Antibody changes at the surface of an archaeal SWIM-type domain

The antibody Fv in this study covered a patch of strands and adjoining loops on a SWIM-type domain-containing protein from a Thermoprotei archaeon. All structures and binding effects described here were computed, not measured.

Target sequence: MCNLDKAFQKFEECMIKKGKSLSFIKRCRKRLRDVVKVKENMWIVKGRPSLGDWYSAYIVVYIEEKKRYMCSCQSPERAFSGKRRKELCSHVGAVILYNMVHRNEHAY

Starting antibody: VH: QVQLVQSGAEVKKPGSSVKVSCKASGGTSNNLAFGWVRQAPGQGLEWMGVIILMFRAADYPQRFQGRVTITADESTATAYMELRSLRSDDTAVYYCARFGGSGRPGKIKFYWGQGTLVTVSS VL: DIQMTQSPSSLSASVGDRVTITCRASDMRFSGLNWYQHKPGEAPKLLIYSASNLHTGVPSRFSGSGSGTDFTLTINNLQPEDFATYYCQQTLLVKLSFGGGTKVEIK

This is the structural model for those sequences.
């Protein structure tokens, strides 16, 4: 309990500064229990139809060379717009939150 | 329908390596990952690892770390599994499988290759 | 790595019987628990996905149930073509583990 509220507050402040809505932040929090770390720099996020997900699961990676996250939801089949490919998705947001909760942070 | 066609059977000596190919054809489903499974005679199914195509990122169970390499060539829709330092207990039928997030959450389509027998004997 | 305990390792049954196979998953809660049928010389065949959903083309005499860590495959009215080895599989898409298998043999 003690670290969870602190991580949520830090995450909310960070996301608001990045121009993300409260509904985006809420979706990231709802996804937290669906994040599973596979190995260093790789996570799986379960898909949820109630959160608008098309696929049953998503893969999130952190690219050390570029110091950024990428998500499989940004594939050509789903992310037709350039804005979609550049935007922080709630799957990545959930992984960032997961890492704040577990103190496993990366540059974003 | 997606079909997975694997390379043919191989006979190998201990200490050598084997590279099995798996070509996907048909269908337009999302190509998320290729996985590899084997079954030794009288044994159950054993997971060997996966490659996530979008990122060219592979992951392996601990028992295969250092011995297995899974790669893919997106231009030919082909995945490869290489197993090194072969031992007689690596004799098995090796299956590729394709896993996609195509369709709605809760429905995962799995496609299996026909299997490739690898025999390791002195 | 995910660990699965499947039981029994084998069972003998007659055509028409009801058989039940159980699988205990690790404590990981993100289970896409699947059931496969495997016959010698063939690729594994998906029967049940996400614990209870029947895969397309699978006869309705097959059913799956369970949640959390305990899962069951039931075959009602066992048919001659159902004599095979059955595997449970826990998956988080790219992390997988198979149970040890249950061989269903003719009595």
């Amino acid at each position: 309990m003690c670290n969870l509220d602190k991580a949520f507050q830090k995450f909310e402040e960070c996301m608001i500064k990045k121009g993300k809505s409260l509904s985006f932040i809420k979706r990231c929090r709802k996804r937290l229990r669906d994040v599973v770390k596979v190995k260093e720099n790789m996570w799986i996020v379960k898909g949820r139809p109630s959160l608008g997900d098309w696929y049953s699961a998503y893969i999130v990676v952190y690219i050390e060379e570029k110091k950024r996250y990428m998500c499989s939801c940004q594939s050509p089949e789903r992310a037709f717009s350039g804005k979609r490919r550049k935007e922080l998705c709630s799957h990545v947001g959930a992984v960032i939150l997961y890492n704040m909760v577990h103190r496993n942070e990366h540059a974003y | 329908q997606v079909q997975l066609v694997q390379s043919g059977a191989e006979v190998k000596k201990p200490g050598s390596s084997v590279k099995v190919s798996c070509k996907a054809s048909g269908g337009t489903s999302n190509n998320l990952a290729f996985g590899w499974v084997r079954q030794a005679p009288g044994q159950g199914l054993e997971w060997m690892g996966v490659i996530i195509l979008m990122f060219r990122a592979a992951d392996y169970p601990q028992r295969f770390q250092g011995r297995v390499t899974i790669t893919a060539d997106e231009s030919t829709a082909t995945a490869y599994m290489e197993l090194r330092s072969l031992r007689s207990d690596d004799t098995a039928v090796y299956y590729c499988a394709r896993f996609g997030g195509s369709g709605r959450p809760g429905k995962i389509k799995f496609y299996w290759g026909q299997g490739t027998l690898v025999t390791v004997s002195s | 790595d995910i660990q699965m305990t499947q039981s029994p390792s084998s069972l003998s049954a007659s055509v028409g019987d009801r058989v039940t196979i159980t699988c205990r998953a690790s404590d990981m809660r993100f289970s896409g628990l699947n059931w496969y049928q495997h016959k010698p010389g063939e690729a594994p065949k998906l029967l049940i996905y996400s614990a209870s959903n029947l895969h397309t083309g699978v006869p309705s005499r097959f059913s799956g149930s369970g949640s959390g860590t305990d899962f069951t495959l039931t075959i009602n009215n066992l048919q001659p073509e159902d004599f095979a080895t059955y595997y449970c599989q826990q998956t988080l898409l790219v992390k997988l583990s198979f149970g040890g298998g249950t061989k269903v043999e003719i009595k």

Each trial altered the template, meaning the best design so far. Numbering runs sequentially along each chain, not by an antibody scheme. Antibody residues are labelled heavy-chain or light-chain, and all others belong to the target.

Trial 1 changed heavy-chain serine 102 to asparagine and glycine 103 to glutamine, both previously grazing Tyr55, and light-chain glycine 32 to phenylalanine, where there had been no steady contact. The predicted verdict was stabilizing, and this became the template. The pose shifted, heavy-chain Asn102 hydrogen-bonded to Ser56 and the Trp54 backbone, heavy-chain Gln103 bonded through its backbone to Ser56, and light-chain Phe32 lay against Lys46 and Ser56. Together, the larger residues probably filled gaps beside the target loop.

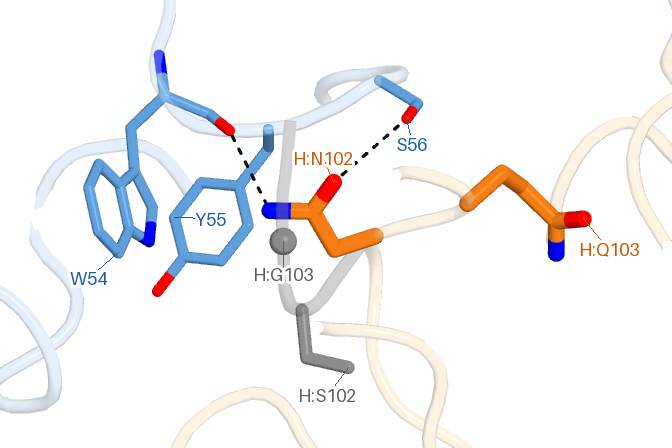
Heavy-chain serine 102 to asparagine and glycine 103 to glutamine, with old side chains gray, new ones orange, and target Trp54, Tyr55 and Ser56 blue. Here and below, any dashes link polar atoms that lie close in one sampled model; a bond that most other predictions lack is treated as absent in the text.

Trial 2 changed heavy-chain glycine 101 to valine, light-chain arginine 29 to isoleucine and light-chain phenylalanine 30 to aspartate. The glycine had bonded to the Ser56 backbone, the arginine had brushed Lys46, and the phenylalanine had covered Asp34 and Val36. Predicted affinity trailed the template's. Light-chain Asp30 formed a salt bridge with Lys46, but the pose moved and several bonds to Trp54 and Ser56 disappeared, perhaps outweighing it.

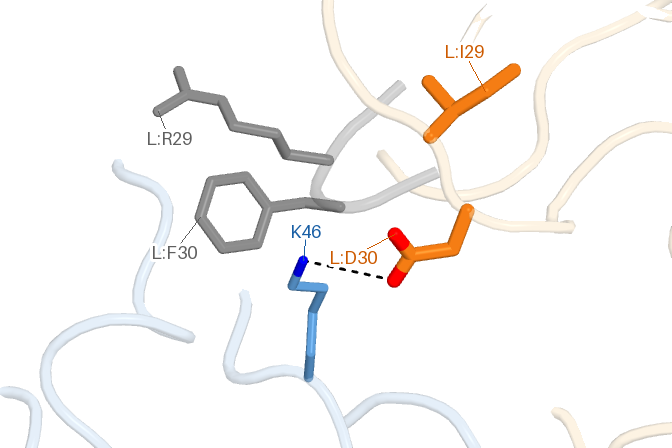
Light-chain phenylalanine 30 to aspartate and arginine 29 to isoleucine near Lys46, with the old binder overlaid on the new pose.

Trial 3 changed heavy-chain alanine 58 to threonine, phenylalanine 99 to threonine and lysine 109 to aspartate. Only the alanine had held the target, through a backbone hydrogen bond to Lys39. The modelled result was essentially unchanged binding, so the template stayed. That bond survived, presumably because it needed no particular side chain.

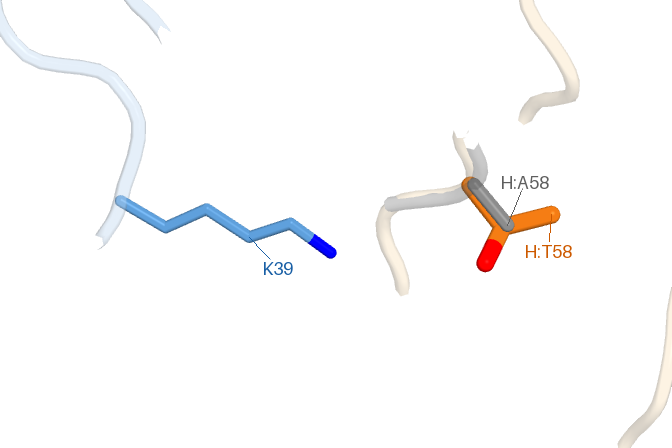
Heavy-chain alanine 58 to threonine beside Lys39.

Trial 4 paired heavy-chain alanine 58 to threonine, beside Lys39, with light-chain arginine 29 to isoleucine, beside Lys46. Owing to these changes, the predicted complex weakened greatly. No reliable pose emerged to explain why, although the threonine's earlier tolerance cast suspicion on losing the arginine.

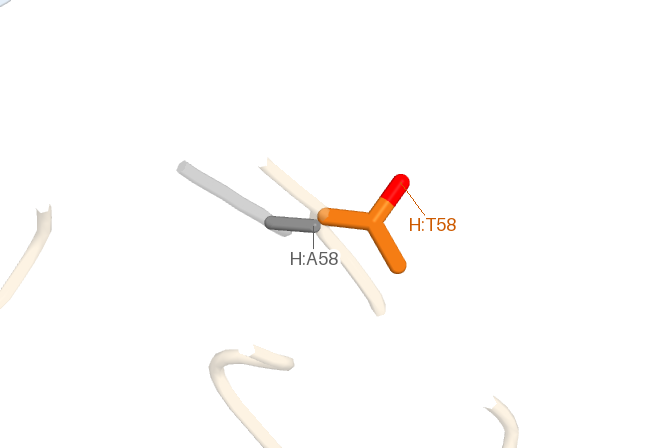
Heavy-chain alanine 58 to threonine, shown without target residues.

Trial 5 changed heavy-chain asparagine 30 to arginine, glycine 100 to lysine and glycine 101 to valine, plus light-chain serine 31 to asparagine. The old asparagine had touched Pro76, heavy-chain Gly101 had bonded to Ser56, and the others had lacked steady contacts. The computed verdict was stabilizing, and all four were carried forward. Heavy-chain Val101 reached Ile59, while heavy-chain Gln103 took over the backbone pairing with Ser56. Added hydrophobic contact may have helped, though the same valine had not rescued trial 2.

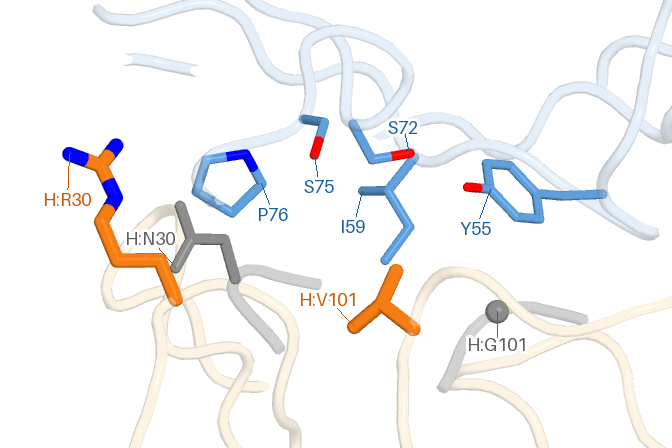
Heavy-chain glycine 101 to valine and asparagine 30 to arginine, with Ile59, Ser72 and Pro76.

Trial 6 changed heavy-chain phenylalanine 55 to tyrosine and light-chain leucine 93 to proline. The phenylalanine had nestled among Ile59, Val61, Met70, Cys71 and Ser72, and the leucine against Ile44, Ala57 and Ile59. Expected affinity fell below the template's. The tyrosine touched only Met42 and Val61, and the proline lost Ile59. The added hydroxyl may have suited this largely nonpolar patch poorly.

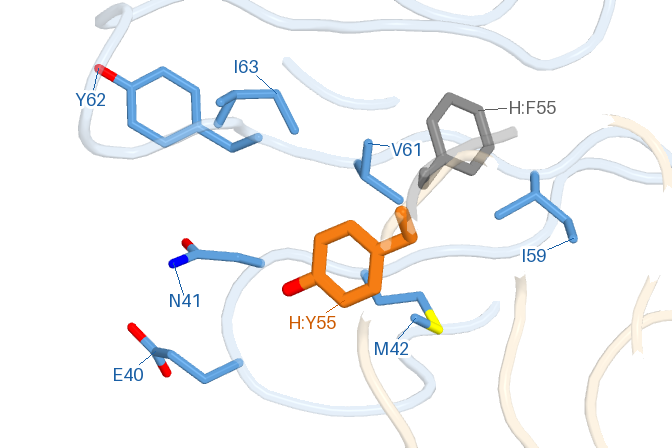
Heavy-chain phenylalanine 55 to tyrosine near Met42, Ile59 and Val61.

Trial 7 changed heavy-chain phenylalanine 55 to glutamine, on that same patch, and light-chain leucine 92 to tryptophan, where leucine had touched Val36, Ile44 and Lys46. Taking these on brought a predicted loss of binding. The glutamine hydrogen-bonded to the Ile59 and Met70 backbones, while the tryptophan retained only Val36. New polar bonds apparently could not repay the lost packing.

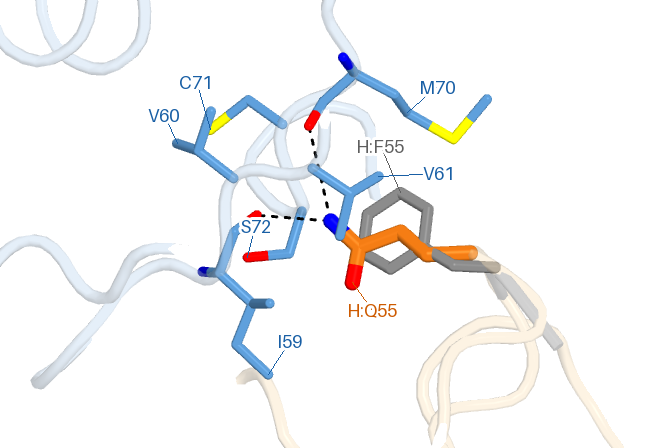
Heavy-chain phenylalanine 55 to glutamine near Ile59, Val61 and Met70.

Trial 8 changed heavy-chain serine 29 to phenylalanine and alanine 58 to threonine, plus light-chain lysine 95 to leucine. The originals had contacted Glu77, Lys39 and Val38, respectively. The modelled complex held about as before, and the template stayed. Of those contacts, only the hydrogen bond to Glu77 vanished, suggesting that it contributed little.

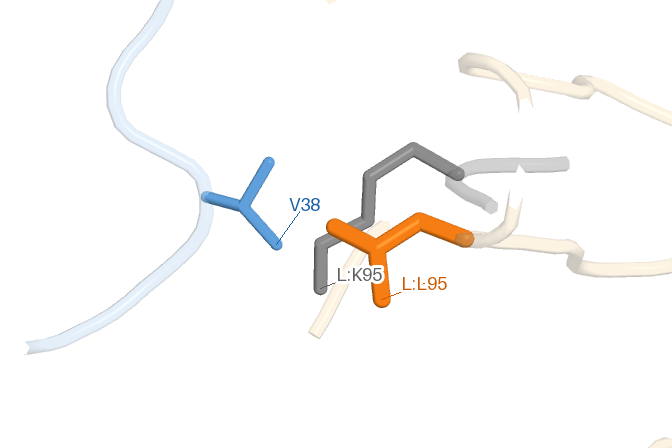
Light-chain lysine 95 to leucine beside Val38.

Trial 9 changed heavy-chain methionine 54 to tyrosine and light-chain phenylalanine 30 to leucine. The methionine had rested on Ser72, and the phenylalanine had skimmed Val36. The predicted verdict was destabilizing. Both replacements touched more of the target, and the tyrosine bonded to the Gln74 backbone. Apart from a Val38 contact lost elsewhere, the contacts offered little explanation.

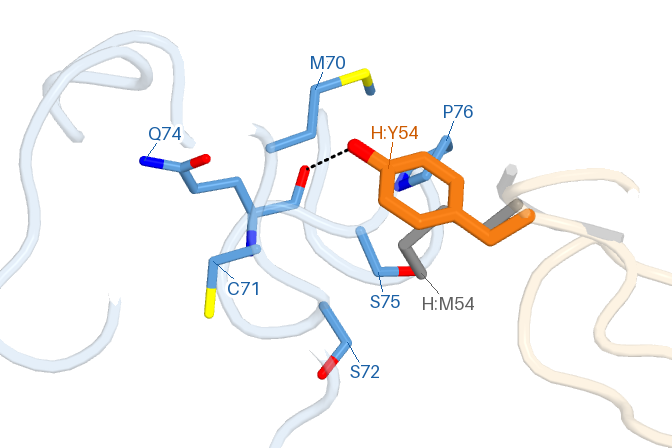
Heavy-chain methionine 54 to tyrosine near Met70, Ser72 and Gln74.

Trial 10 changed heavy-chain alanine 33 to leucine, where there had been no steady contact, and heavy-chain alanine 58 to threonine, at the Lys39 bond. Predicted affinity exceeded the template's, and both changes were kept. The leucine just reached Ile59, and the threonine preserved the bond. Since the threonine had accompanied no earlier gain, the leucine seemed the likelier contributor, though its faint contact explained little.

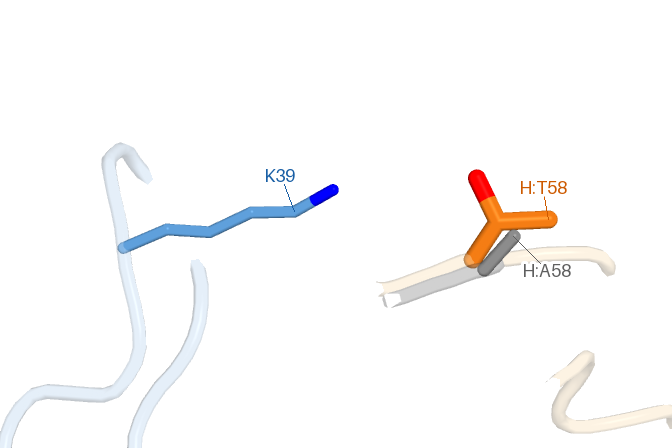
Heavy-chain alanine 58 to threonine next to Lys39.

Trial 11 changed heavy-chain aspartate 59 to glutamine and arginine 104 to glycine, plus light-chain phenylalanine 30 to tyrosine. The aspartate had touched Val38, the arginine Trp54 and Tyr55, and the phenylalanine Val36. The computed result was no appreciable change in binding, leaving the template in place. The glutamine added Met42, the tyrosine kept Val36, and the glycine lost contact. Either the arginine mattered little or the effects cancelled.

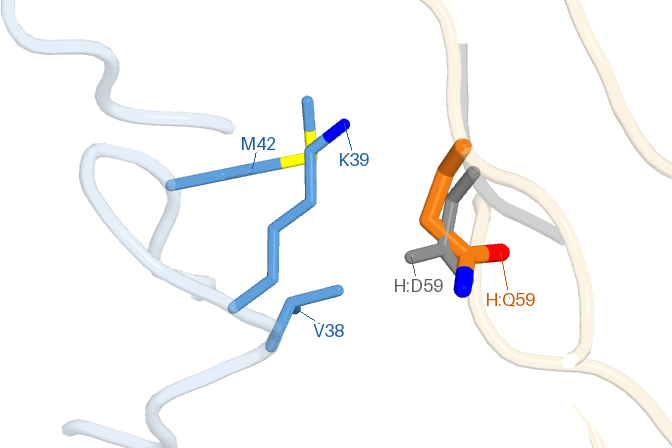
Heavy-chain aspartate 59 to glutamine near Val38, Lys39 and Met42.

Trial 12 changed heavy-chain isoleucine 52 to leucine, phenylalanine 55 to tyrosine and asparagine 102 to isoleucine. The old isoleucine had spanned Met42 and Ile59, the phenylalanine its nonpolar patch, and the asparagine had touched Tyr55. With these changes, the predicted complex weakened sharply. The leucine lost Met42, the tyrosine kept only Val61, and the backbone pairing with Ser56 broke. Even conservative replacements seemed to disturb a close fit.

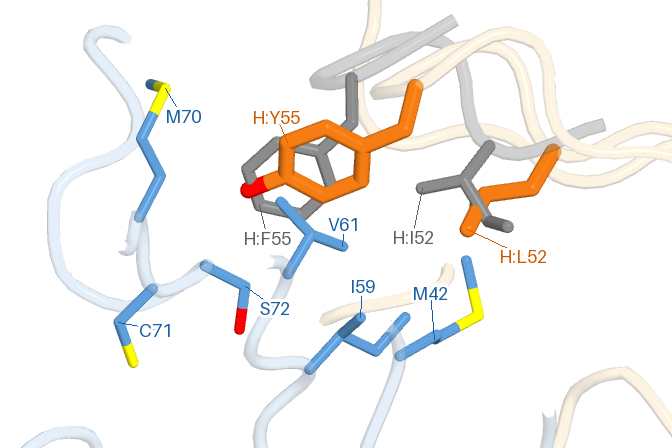
Heavy-chain phenylalanine 55 to tyrosine and isoleucine 52 to leucine near Met42, Ile59 and Val61.

Trial 13 changed heavy-chain valine 101 to tyrosine, plus light-chain phenylalanine 30 to isoleucine and phenylalanine 32 to leucine. The valine had touched Ile59 and Ser72, and the rings Val36 and Lys46, respectively. The modelled verdict was destabilizing. The tyrosine kept both partners, but neither light-chain replacement held contact, possibly for lack of reach.

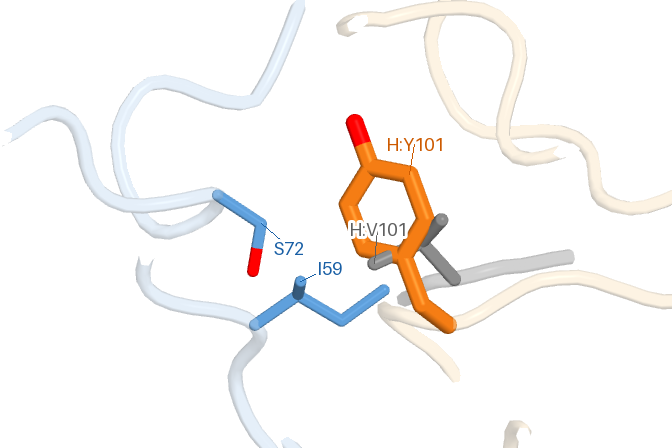
Heavy-chain valine 101 to tyrosine beside Ile59 and Ser72.

Trial 14 changed heavy-chain asparagine 31 to serine, isoleucine 52 to threonine and phenylalanine 55 to arginine, plus light-chain leucine 92 to isoleucine. The asparagine had grazed Ser75, while the others had covered strand residues including Met42, Ile44 and Ile59. Predicted affinity trailed the template's by far. No dependable pose was found, but burying polar and charged groups against nonpolar strands was plausibly costly.

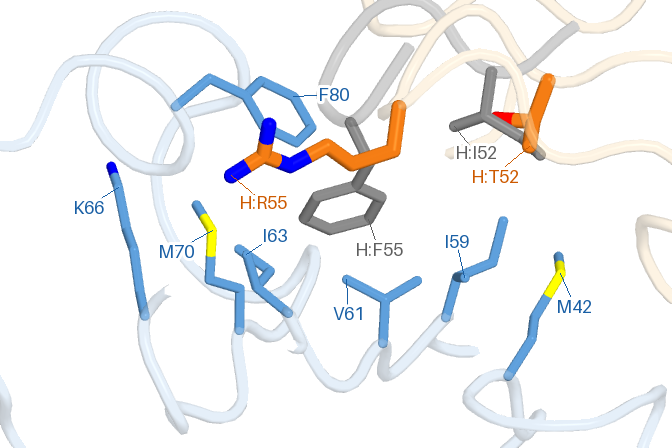
Heavy-chain phenylalanine 55 to arginine and isoleucine 52 to threonine, with Met42, Ile59 and Val61.

Trial 15 changed heavy-chain isoleucine 52 to leucine, phenylalanine 55 to tyrosine, threonine 58 to serine and arginine 104 to proline. The first two originals had shared Ile59, the threonine had bonded to Lys39, and the arginine had lain against Trp54 and Tyr55. Adopting these brought a large predicted loss. The Lys39 bond persisted, but the leucine lost Met42, the tyrosine left Ile59, and the Ser56 backbone pairing broke. The resemblance to trial 12 implicated the shared changes.

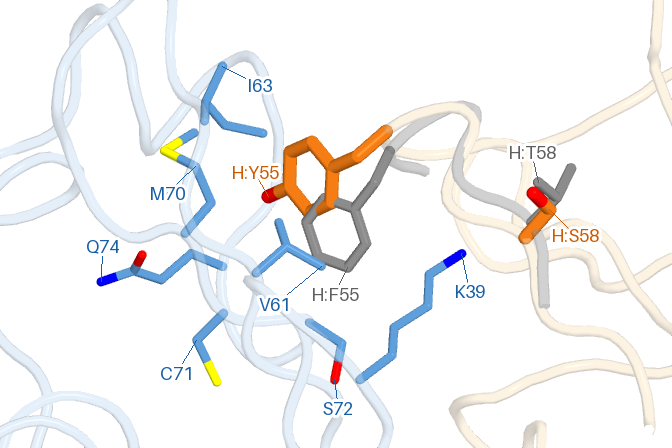
Heavy-chain phenylalanine 55 to tyrosine and threonine 58 to serine, with Lys39, Val61 and Met70.

Trial 16 changed heavy-chain phenylalanine 110 to isoleucine, plus light-chain arginine 29 to isoleucine and lysine 95 to leucine. The phenylalanine had lacked steady contact, the lysine had brushed Val38, and the arginine had touched Val36 and bonded through its backbone to Lys46. Owing to this combination, the computed complex weakened greatly. None of the replacements held the target, and other light-chain contacts with Lys46 and Ala57 disappeared. The arginine may have helped seat the light chain.

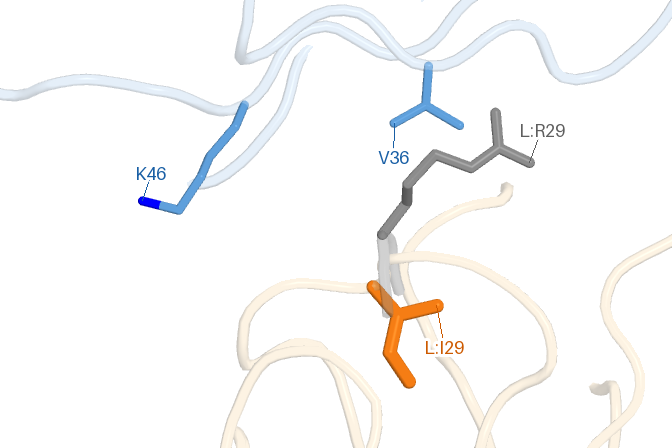
Light-chain arginine 29 to isoleucine near Val36 and Lys46.

Trial 17 changed heavy-chain phenylalanine 55 to alanine and valine 101 to threonine, both previously against Ile59 and Ser72, and light-chain leucine 92 to aspartate, previously against Val36, Ile44 and Lys46. The predicted verdict was destabilizing. The alanine kept only Val61, the threonine only Ile59, and the aspartate scarcely made contact. Heavy-chain Met54 picked up Ile59, Val61 and Cys71, perhaps partly replacing the missing ring.

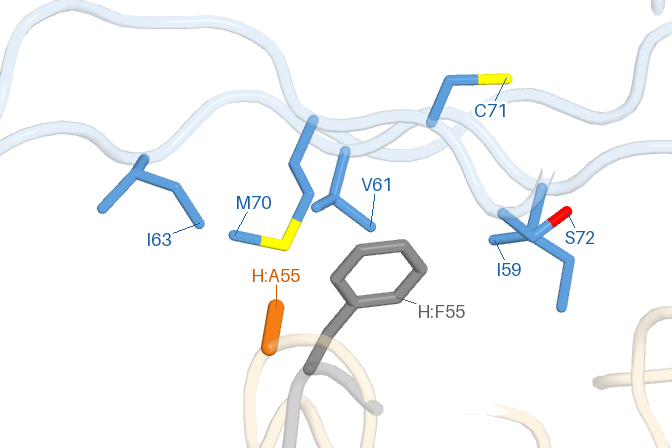
Heavy-chain phenylalanine 55 to alanine near Ile59, Val61 and Cys71.

Trial 18 changed heavy-chain asparagine 31 to tyrosine, plus light-chain arginine 29 to leucine and phenylalanine 32 to leucine. The asparagine had skimmed Ser75, and both light-chain residues had engaged Lys46. Expected affinity fell short of the template's. The tyrosine settled against Ser75 and Pro76, but both leucines lost Lys46, which probably mattered more.

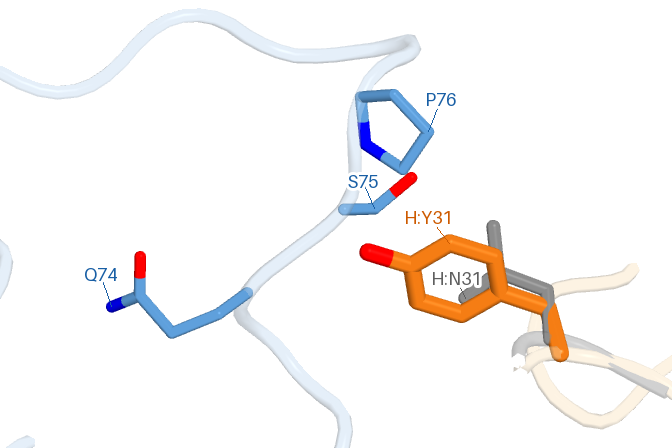
Heavy-chain asparagine 31 to tyrosine near Gln74, Ser75 and Pro76.

The best design combined the changes from trials 1, 5 and 10. It was predicted to bind far better than the start, with moderate confidence in its modelled interface.

Final antibody: VH: QVQLVQSGAEVKKPGSSVKVSCKASGGTSRNLLFGWVRQAPGQGLEWMGVIILMFRATDYPQRFQGRVTITADESTATAYMELRSLRSDDTAVYYCARFKVNQRPGKIKFYWGQGTLVTVSS VL: DIQMTQSPSSLSASVGDRVTITCRASDMRFNFLNWYQHKPGEAPKLLIYSASNLHTGVPSRFSGSGSGTDFTLTINNLQPEDFATYYCQQTLLVKLSFGGGTKVEIK

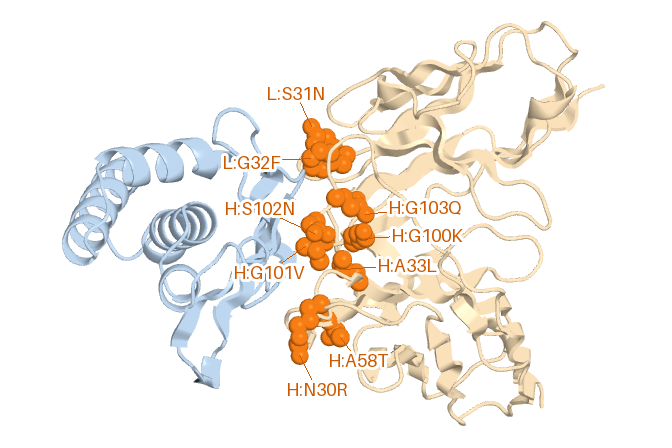
The final complex, with the target pale blue, the antibody pale orange and changed side chains as orange spheres.

Overall, the predictions favored closely fitting hydrophobic side chains over the target's strands: heavy-chain Phe55, Ile52 and Val101 around Ile59, and light-chain Leu92 and Leu93 around Ile44. Near Lys46, they favored the long light-chain Arg29 and aromatic light-chain Phe32. Polar heavy-chain Asn102 and Gln103 suited the loop at Tyr55 and Ser56, while heavy-chain Thr58 kept a backbone bond to Lys39 that alanine and serine also made.

The predictions disfavored every design that replaced heavy-chain Phe55 or Ile52, or light-chain Arg29, Phe32 or Leu92, even with a similar residue. Because changes came in groups, these individual preferences remained inferences. The clearest thing to avoid was giving up central nonpolar packing in exchange for extra polar bonds or contacts at the rim.